# A nanobody against an S4 domain protein from Acuticoccus

## The starting design and its site

The starting design was a nanobody, a single antibody domain, set against a short helix and the neighbouring strand and loops of an RNA-binding S4 domain-containing protein from Acuticoccus. All complexes described here were modelled, and all binding outcomes were predictions rather than measurements.

Target sequence: MADDATGQRLDKWLCYARFAKTRTVAQALVEGGKVRVNRVKITQPSRTVRTDDVLTIRLPRDVRVVRVIGFSDRRVSPAETAALYVILSDDG

Starting nanobody: EVQLVESGGGLVQPGGSLRLSCAASGRTFSILFMGWYRQAPGKGRELVAGINYNGDNTGYADSVKGRFTISRDNAKNTLYLQMNSLRPEDTAVYYCAFRTASSGGILRSGAFYWGQGTLVTVSS

Modelled complex:
């Protein structure tokens, strides 16, 4: 699927936004049930995420809740991650 | 259009501090991302620090983590970069850059508005 519809595959987005070092690691994260999109557990790495989607990402030592605000055609630097998502507070 | 004006550059000794400011004017209500970039002589432009529109997410290049702090003042539409423990390798022209929602959320080099730059020189 082309990314010009303001969306991107979940596995690509996780890799490019630096939640995983490689696309393969991102796919494993999704398939392992570690990612929710808008509170729904998603196990399909090809699921399209779109602007304003809220992702819950369970990492080995951390849980991140983020709102998607952008997409990249490559894995960004750490400083550039602020262009791809907004960190949300955990809702208790 | 958005106009960006940087200030605060100058000559400083190693270990010193500077605070850069970037004032934005014009149509700023669609800004999603603000960042500081730098370009040393003979080098490409690199992102040093970035901050999202809420100010809740910041990112730093590894070379400046713990030394530089990005912040913004939403009321003044002003972006700041506090630079501490400066080193000679921090010498560069520093640019602020804004990305707006009009790019469809896609991060591309042409999606930014840029300031004119402010020179920072770190030398004895």
């Amino acid at each position: 699927m082309a990314d010009d519809a303001t969306g991107q595959r979940l596995d690509k987005w996780l890799c490019y936004a630096r939640f995983a070092k490689t696309r393969t690691v991102a796919q494993a994260l999704v398939e392992g049930g570690k990612v929710r999109v808008n509170r729904v557990k998603i196990t399909q790495p090809s699921r399209t995420v779109r602007t304003d989607d809220v992702l819950t990402i369970r990492l080995p030592r951390d849980v991140r809740v983020v709102r998607v605000i952008g997409f990249s055609d490559r894995r960004v630097s750490p400083a550039e991650t602020a262009a791809l998502y907004v960190i949300l507070s955990d809702d208790g | 259009e958005v106009q960006l004006v940087e200030s605060g550059g100058g000559l400083v000794q190693p270990g010193g501090s500077l605070r850069l400011s970037c004032a934005a004017s014009g149509r700023t209500f669609s800004i999603l991302f603000m960042g500081w970039y730098r370009q040393a002589p003979g080098k490409g432009r690199e992102l040093v620090a970035g901050i999202n529109y809420n100010g809740d997410n910041t990112g730093y290049a590894d070379s400046v983590k713990g030394r530089f702090t990005i912040s913004r003042d939403n009321a003044k539409n002003t972006l700041y970069l506090q630079m501490n423990s400066l080193r000679p390798e921090d010498t560069a022209v520093y640019y602020c850059a804004f990305r707006t929602a009009s790019s469809g959320g896609i991060l591309r080099s042409g999606a930014f508005y840029w300031g004119q730059g402010t020179l920072v020189t770190v030398s004895s």

Residues were numbered sequentially along each chain, without an antibody numbering scheme. The binder's Phe33, in the CDR1 loop, and its framework Leu47 covered the target helix at Ala79, Glu80, Ala82 and Ala83. In CDR2, Asn52, Tyr53 and Asn57 lay along the target strand around Val86. In CDR3, Gly105 and Leu107 formed backbone hydrogen bonds with the target's Phe71.

Every edit was made in the binder. Each mutant was built from and compared with the reference, the best design up to that point.

## The binder's face over the helix and strand

The first mutant had methionine in place of Tyr53 and tyrosine in place of Arg99. With these edits, the binder was predicted to bind more loosely. Tyr53 had hydrogen-bonded to the target's Arg67 and leaned on Val86, while Arg99 had bonded to the backbone of the target's Ala83. Methionine lacks tyrosine's hydroxyl, so a lost bond may have mattered, but the mutant could not be placed reliably and the reference stayed.

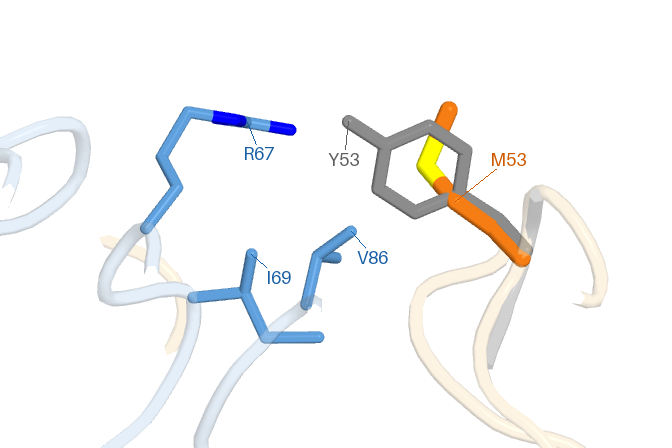
Methionine in place of Tyr53, overlaid on the earlier pose, with the old side chain gray, the new one orange and target Arg67, Ile69 and Val86 blue. Here and below, any dashes link polar atoms that lie close in one sampled model; the text goes by what most predictions agree on, which may be fewer bonds.

For isoleucine in place of Gly59 and tyrosine in place of Gly105, the computed verdict was reduced binding. Gly59 had grazed the target's Pro78, Ala79 and Ala82, and Gly105 had paired with the backbone of its Phe71. Glycine has only a hydrogen for a side chain, so either replacement could have crowded a close approach. No dependable pose emerged, and both edits were dropped.

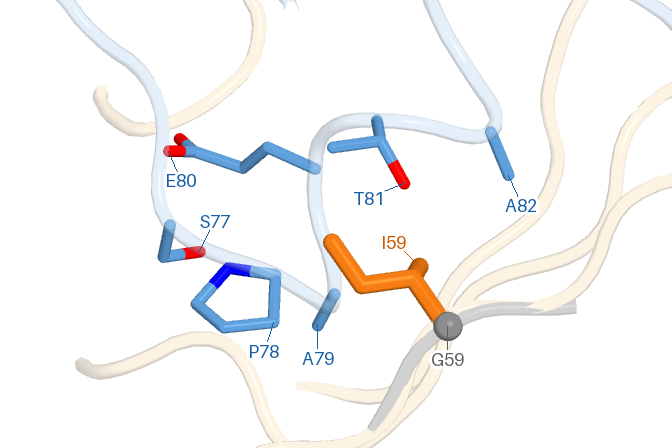
Isoleucine in place of Gly59, overlaid on the earlier pose beside target Pro78, Ala79 and Ala82.

With isoleucine in place of Phe33 and phenylalanine in place of Gly59, the predicted grip loosened. The Phe33 ring had rested on the target's Ala82 and Ala83, whose small methyl groups suit a flat partner. Branched isoleucine may have covered them less well, or the ring at binder position 59 may have lacked room. The pose was uncertain, and neither edit was kept.

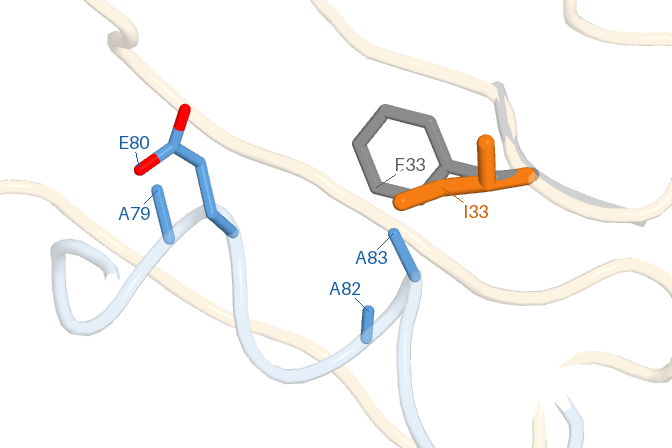
Isoleucine in place of Phe33, overlaid on the earlier pose near target Ala82 and Ala83.

## The CDR2 and CDR3 flanks

Alanine in place of Asn57 and arginine in place of Ile106 raised the predicted affinity. Asn57 had touched the target's Ala82, Tyr85 and Ile87 and bonded to the Tyr85 backbone, whereas alanine nestled against Ala82 and Val86. Ile106 had only brushed the target's Phe71, but arginine lay against it and bonded to the Gly7 backbone.

The neighbours shifted too. The binder's Asn52 moved from target Val86 to Ile69, its Phe33 reached Glu80, and its Asp56 formed a salt bridge with Arg67 as Tyr53 lost its contacts. The gain may have come from this resettling as much as from either side chain. The mutant became the reference.

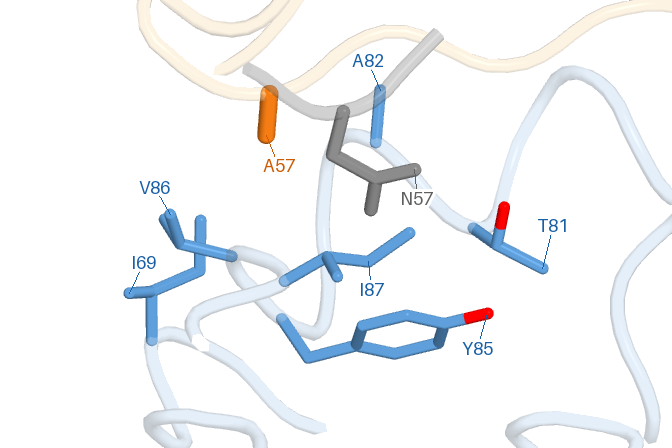
Alanine in place of Asn57, with target Ala82, Tyr85, Val86 and Ile87.

Once alanine stood in place of both Gly55 and Arg108, the modelled binding was tighter. Binder position 55 had no lasting target contact before or after. Arg108 had none either, and its replacement just reached the target's Asp73, while the binder's Leu107 picked up contact with Leu84. These small changes did little to explain the gain, although alanine can steady a loop by restricting a flexible glycine site. Both edits were carried forward.

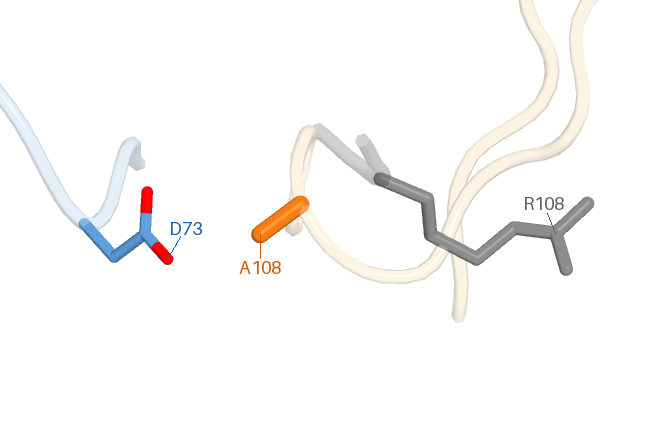
Alanine in place of Arg108, beside target Asp73.

The predicted verdict on histidine in place of Phe33 and asparagine in place of Gly59 was greatly reduced binding. Phe33 had covered the target's Glu80, Ala82 and Ala83, and Gly59 had skimmed the same helix. Both edits brought polar groups to a largely nonpolar patch, where shedding water without finding a bonding partner would be costly. That remained an inference, since no reliable pose was found, and the reference stood.

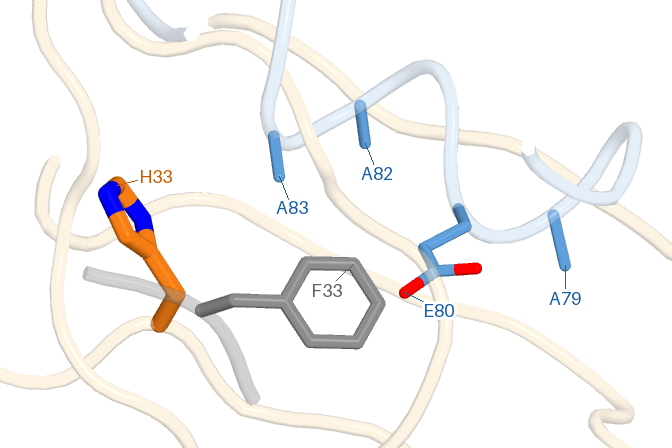
Histidine in place of Phe33, overlaid on the earlier pose with target Glu80, Ala82 and Ala83.

The computed grip slackened with asparagine in place of Ala57 and serine in place of Ala108. Asparagine traded contact with the target's Ala82 and Val86 for Ile87, and serine lost the faint touch on Asp73. The binder's Asn52 also left target Ile69, and its Asp56 left Arg67 and Val86. The larger residue at 57 seemed to have unseated CDR2, though serine may have contributed. The mutant was set aside.

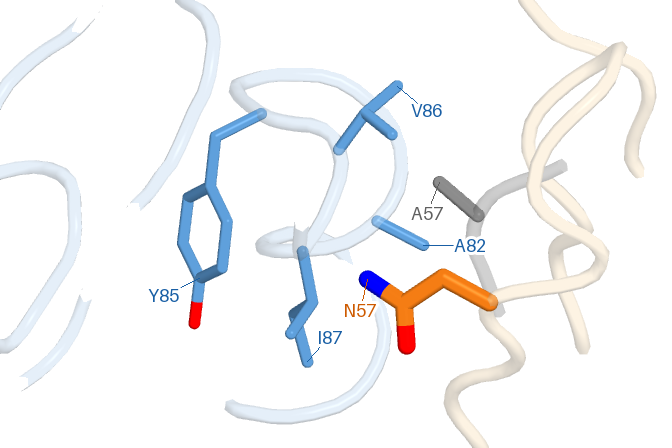
Asparagine in place of Ala57, with target Ala82, Val86 and Ile87.

## CDR1 and its neighbours around target Ala83

Tyrosine in place of both Leu32 and Arg99 sent the predicted affinity up. Leu32 had scarcely reached the target's Ile69 and Ala83, whereas Tyr32 sat against Ala83 and hydrogen-bonded to its backbone. Arg99 had by then lain close to the target's Arg74, positive charge beside positive charge, and Tyr99 made no lasting contact. The binder's Arg106 also gained a salt bridge to target Asp73.

Better packing and relief of repulsion were both plausible causes, and the mutant became the reference. Tyr99 had also been in the first mutant, so suspicion there shifted toward the loss of Tyr53, although the backgrounds differed.

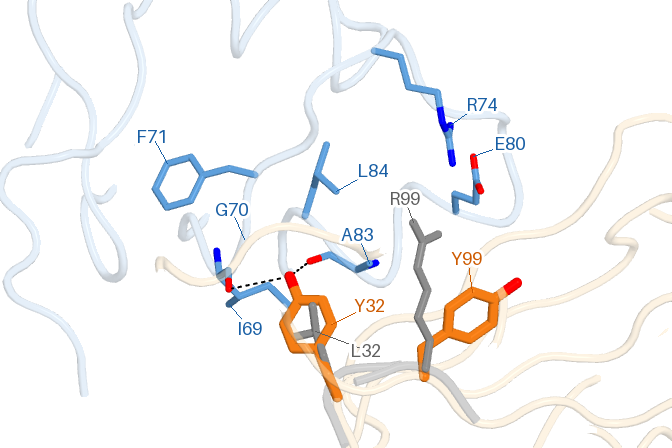
Tyrosine in place of Leu32 and of Arg99, with target Ile69, Arg74 and Ala83.

With phenylalanine in place of Tyr32 and lysine in place of Phe112, the binder was expected to bind more tightly. The new ring at 32 still lay on the target's Ala83 but had no hydroxyl for the backbone bond, which suggested that the bond was dispensable. Neither residue at binder position 112 held a target contact, so the contacts left the gain unexplained. Both edits entered the reference.

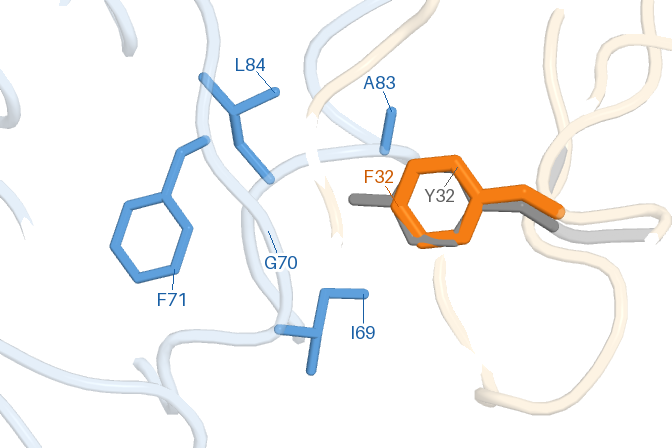
Phenylalanine in place of Tyr32, near target Ile69 and Ala83.

For tyrosine in place of Phe33 and phenylalanine in place of Gly50, the modelled verdict was much weaker binding. Phe33 had lain across the target helix, with Gly50 just touching its Ala79 and Ala82. An added hydroxyl and a whole new ring may have overfilled this snug spot. The mutant had no trustworthy pose and was discarded.

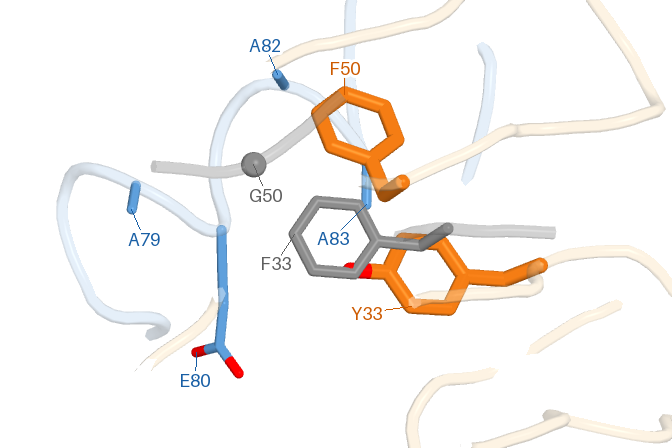
Tyrosine in place of Phe33 and phenylalanine in place of Gly50, with target Ala79, Glu80, Ala82 and Ala83.

With proline in place of Ile51 and histidine in place of Asp56, the predicted grip loosened sharply. The old residues had only light contacts, with the target's Ala82 and Val86 respectively. Proline removes a backbone hydrogen-bond donor and fits poorly in strands, so it may have distorted the base of CDR2. With no settled pose, histidine's part was unclear, and neither edit was retained.

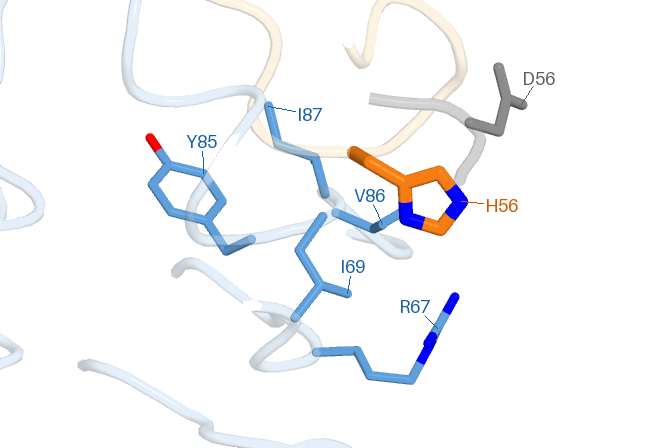
Histidine in place of Asp56, overlaid on the earlier pose near target Arg67 and Val86.

Tyrosine in place of Phe32 and isoleucine in place of Gly105 left the predicted affinity about level. Tyrosine regained the bond to the target's Ala83 backbone. Isoleucine kept the backbone pairing with target Phe71 and added side-chain contact with Thr51, Gly70 and Phe71. The extra contacts brought no net benefit, and the reference stayed. Position 105 evidently had some room, which pointed tentatively to Ile59 as the trouble in the second mutant.

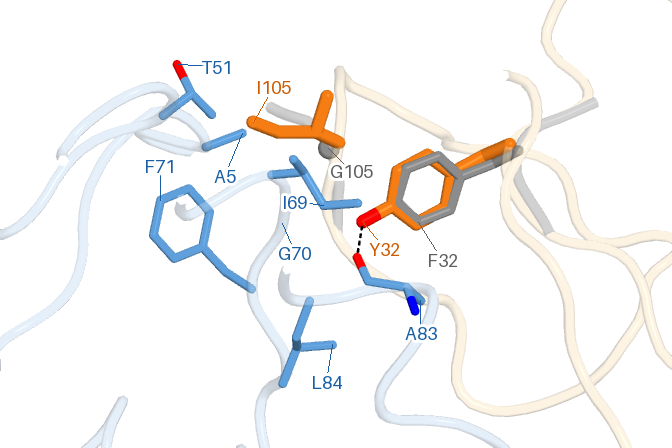
Isoleucine in place of Gly105 and tyrosine in place of Phe32, with target Thr51, Gly70, Phe71 and Ala83.

## The CDR2 surface and the tip of CDR3

Given leucine in place of Asp56 and proline in place of Gly104, the binder was predicted to bind much as before. Leucine made fuller, nonpolar contact with the target's Val86. Proline kept only a slight touch on target Ala5, where glycine had also brushed Thr6 and Phe71, and the binder's Ser109 gained a backbone bond to target Arg74. Both sites seemed tolerant of these edits, but the reference was unchanged.

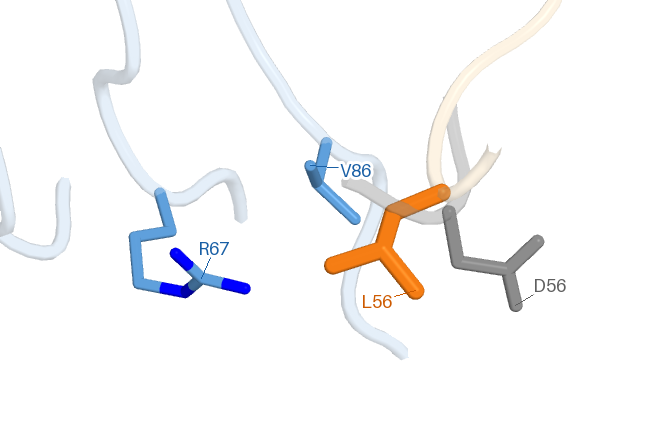
Leucine in place of Asp56, with target Arg67 and Val86.

The computed verdict on asparagine in place of Asp56 and alanine in place of Gly59 was far weaker binding. Asp56 had grazed the target's Val86, and Gly59 its Pro78, Ala79, Thr81 and Ala82. Since position 56 had just tolerated losing its charge, the likelier problem was that even a methyl group at 59 crowded the helix. No reliable pose confirmed this, and the edits were dropped.

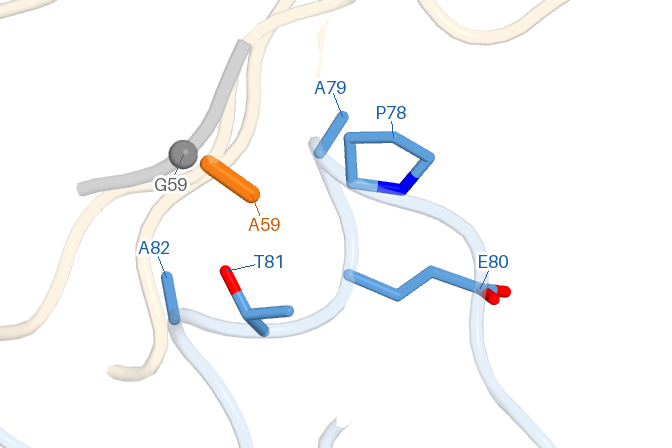
Alanine in place of Gly59, overlaid on the earlier pose beside target Pro78, Ala79, Thr81 and Ala82.

With aspartate in place of Phe32 and tyrosine in place of Gly59, the expected grip became much looser. Aspartate put a charge where a ring had covered the target's Ala83, and tyrosine added bulk where glycine had skimmed the helix. Either could have disrupted the fit. The mutant could not be positioned with confidence, and the reference remained.

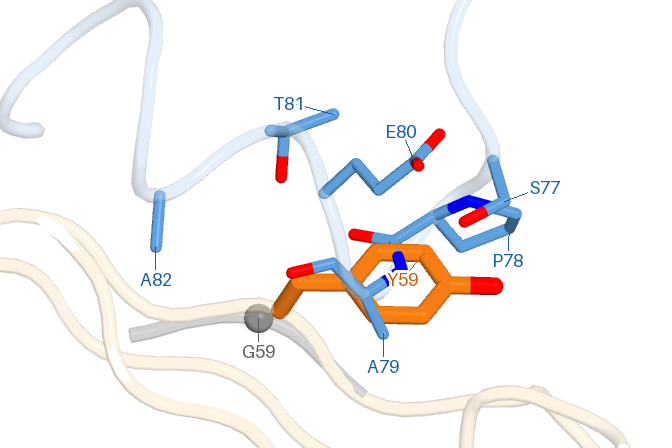
Tyrosine in place of Gly59, overlaid on the earlier pose with target Ser77 through Ala82.

Tyrosine in place of Phe32 and asparagine in place of Ala57 lowered the predicted affinity. Tyrosine left the target's Ala83 and bonded to the Ile69 backbone. Asparagine kept the contacts with target Ala82 and Val86 and bonded to the backbones of Ala82 and Tyr85. The binder's Tyr99 gained a bond to target Glu80, but its Asn52 again lost Ile69.

The new hydrogen bonds evidently did not make up for the altered fit, and the mutant was rejected. Both returns to Asn57 had now fared worse, which suggested a preference for alanine there.

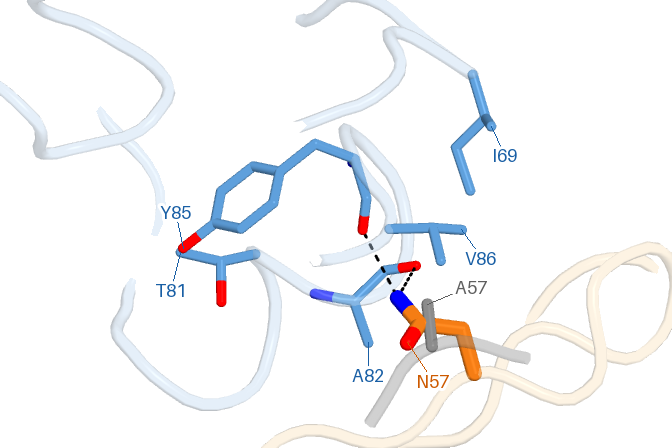
Asparagine in place of Ala57, with target Ile69, Ala82, Tyr85 and Val86.

With threonine in place of Asp56 and methionine in place of Gly59, the modelled binding was far looser. The old residues had lightly touched the target's Val86 and helix respectively. Methionine is flexible, but it still needs space that position 59 seemed to lack. No dependable pose separated its effect from threonine's, and neither edit was kept.

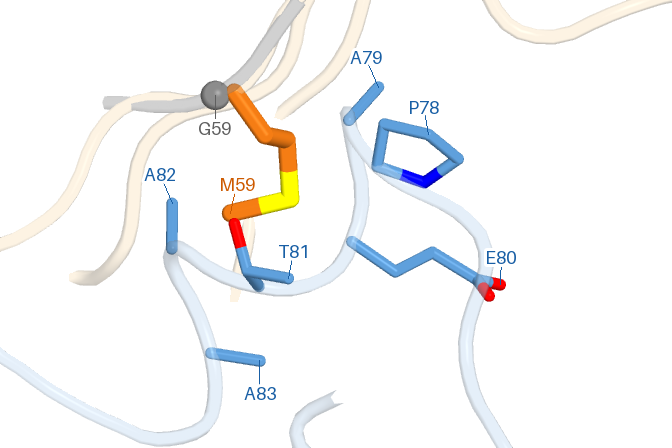
Methionine in place of Gly59, overlaid on the earlier pose with target Pro78 through Ala83.

The predicted verdict on arginine in place of Ser103 and lysine in place of Arg106 was essentially unchanged binding. Ser103 had brushed the target's Ala5, and its replacement found no steady partner. Lysine preserved the salt bridge to the target's Asp73 and also lay against it, suggesting that either positive side chain could serve. The reference was retained.

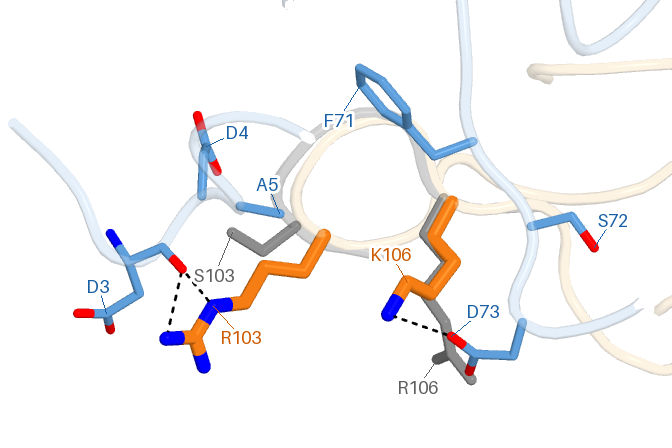
Lysine in place of Arg106 and arginine in place of Ser103, with target Ala5 and Asp73.

With methionine in place of Ile51 and phenylalanine in place of Ala57, the computed grip weakened greatly. Ile51 had just reached the target's Ala82, while Ala57 had fitted against Ala82 and Val86. A ring was probably too large for that space, though methionine might also have disturbed the base of CDR2. The pose was unresolved, and the mutant was discarded.

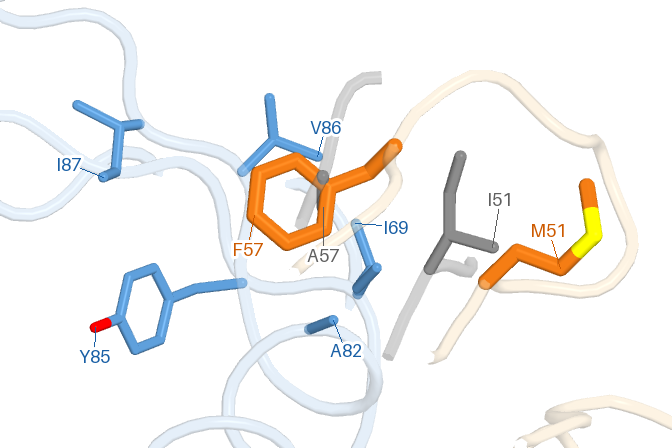
Phenylalanine in place of Ala57 and methionine in place of Ile51, overlaid on the earlier pose with target Ala82 and Val86.

## The whole interface

The best design was the mutant that introduced Phe32 and Lys112, and it also carried Ala55, Ala57, Tyr99, Arg106 and Ala108. It was predicted to bind far better than the starting design, with a confidently modelled interface.

Final nanobody: EVQLVESGGGLVQPGGSLRLSCAASGRTFSIFFMGWYRQAPGKGRELVAGINYNADATGYADSVKGRFTISRDNAKNTLYLQMNSLRPEDTAVYYCAFYTASSGGRLASGAKYWGQGTLVTVSS

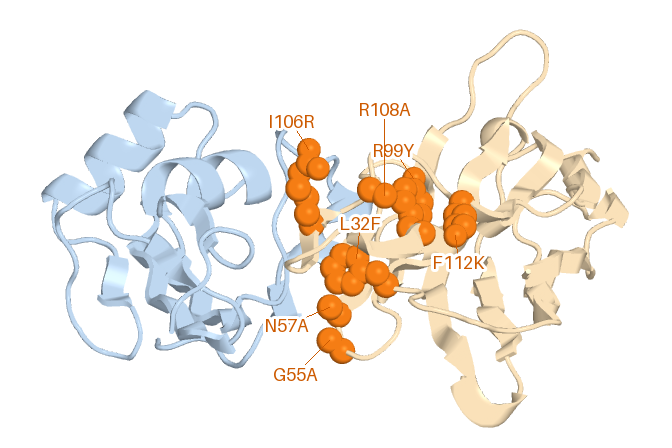
The final complex, with the target pale blue, the binder pale orange and the side chains that differ from the start as orange spheres.

Because the edits came in pairs, the preference at any single position remained an inference. Over the target helix, the predictions favored a close, nonpolar cover: the binder's Phe32 on Ala83, its Phe33 across Glu80, Ala82 and Ala83, and its Leu47 on Ala79 and Glu80. Beside these they favored small residues, with glycine at binder positions 50 and 59 and alanine at 57, in a CDR2 that let Asn52 reach target Ile69. In CDR3 they favored backbone pairing from positions 105 and 107 to target Phe71, Leu107 against the helix, and arginine or lysine at 106 facing target Asp73.

The predictions disfavored every mutant that replaced the binder's Phe33, Ile51 or Gly59, or enlarged its Gly50 or Ala57. They also hinted against a charge at binder position 32 or a positive side chain near target Arg74. Overall, they favored a snug fit against the helix over extra bulk or extra hydrogen bonds.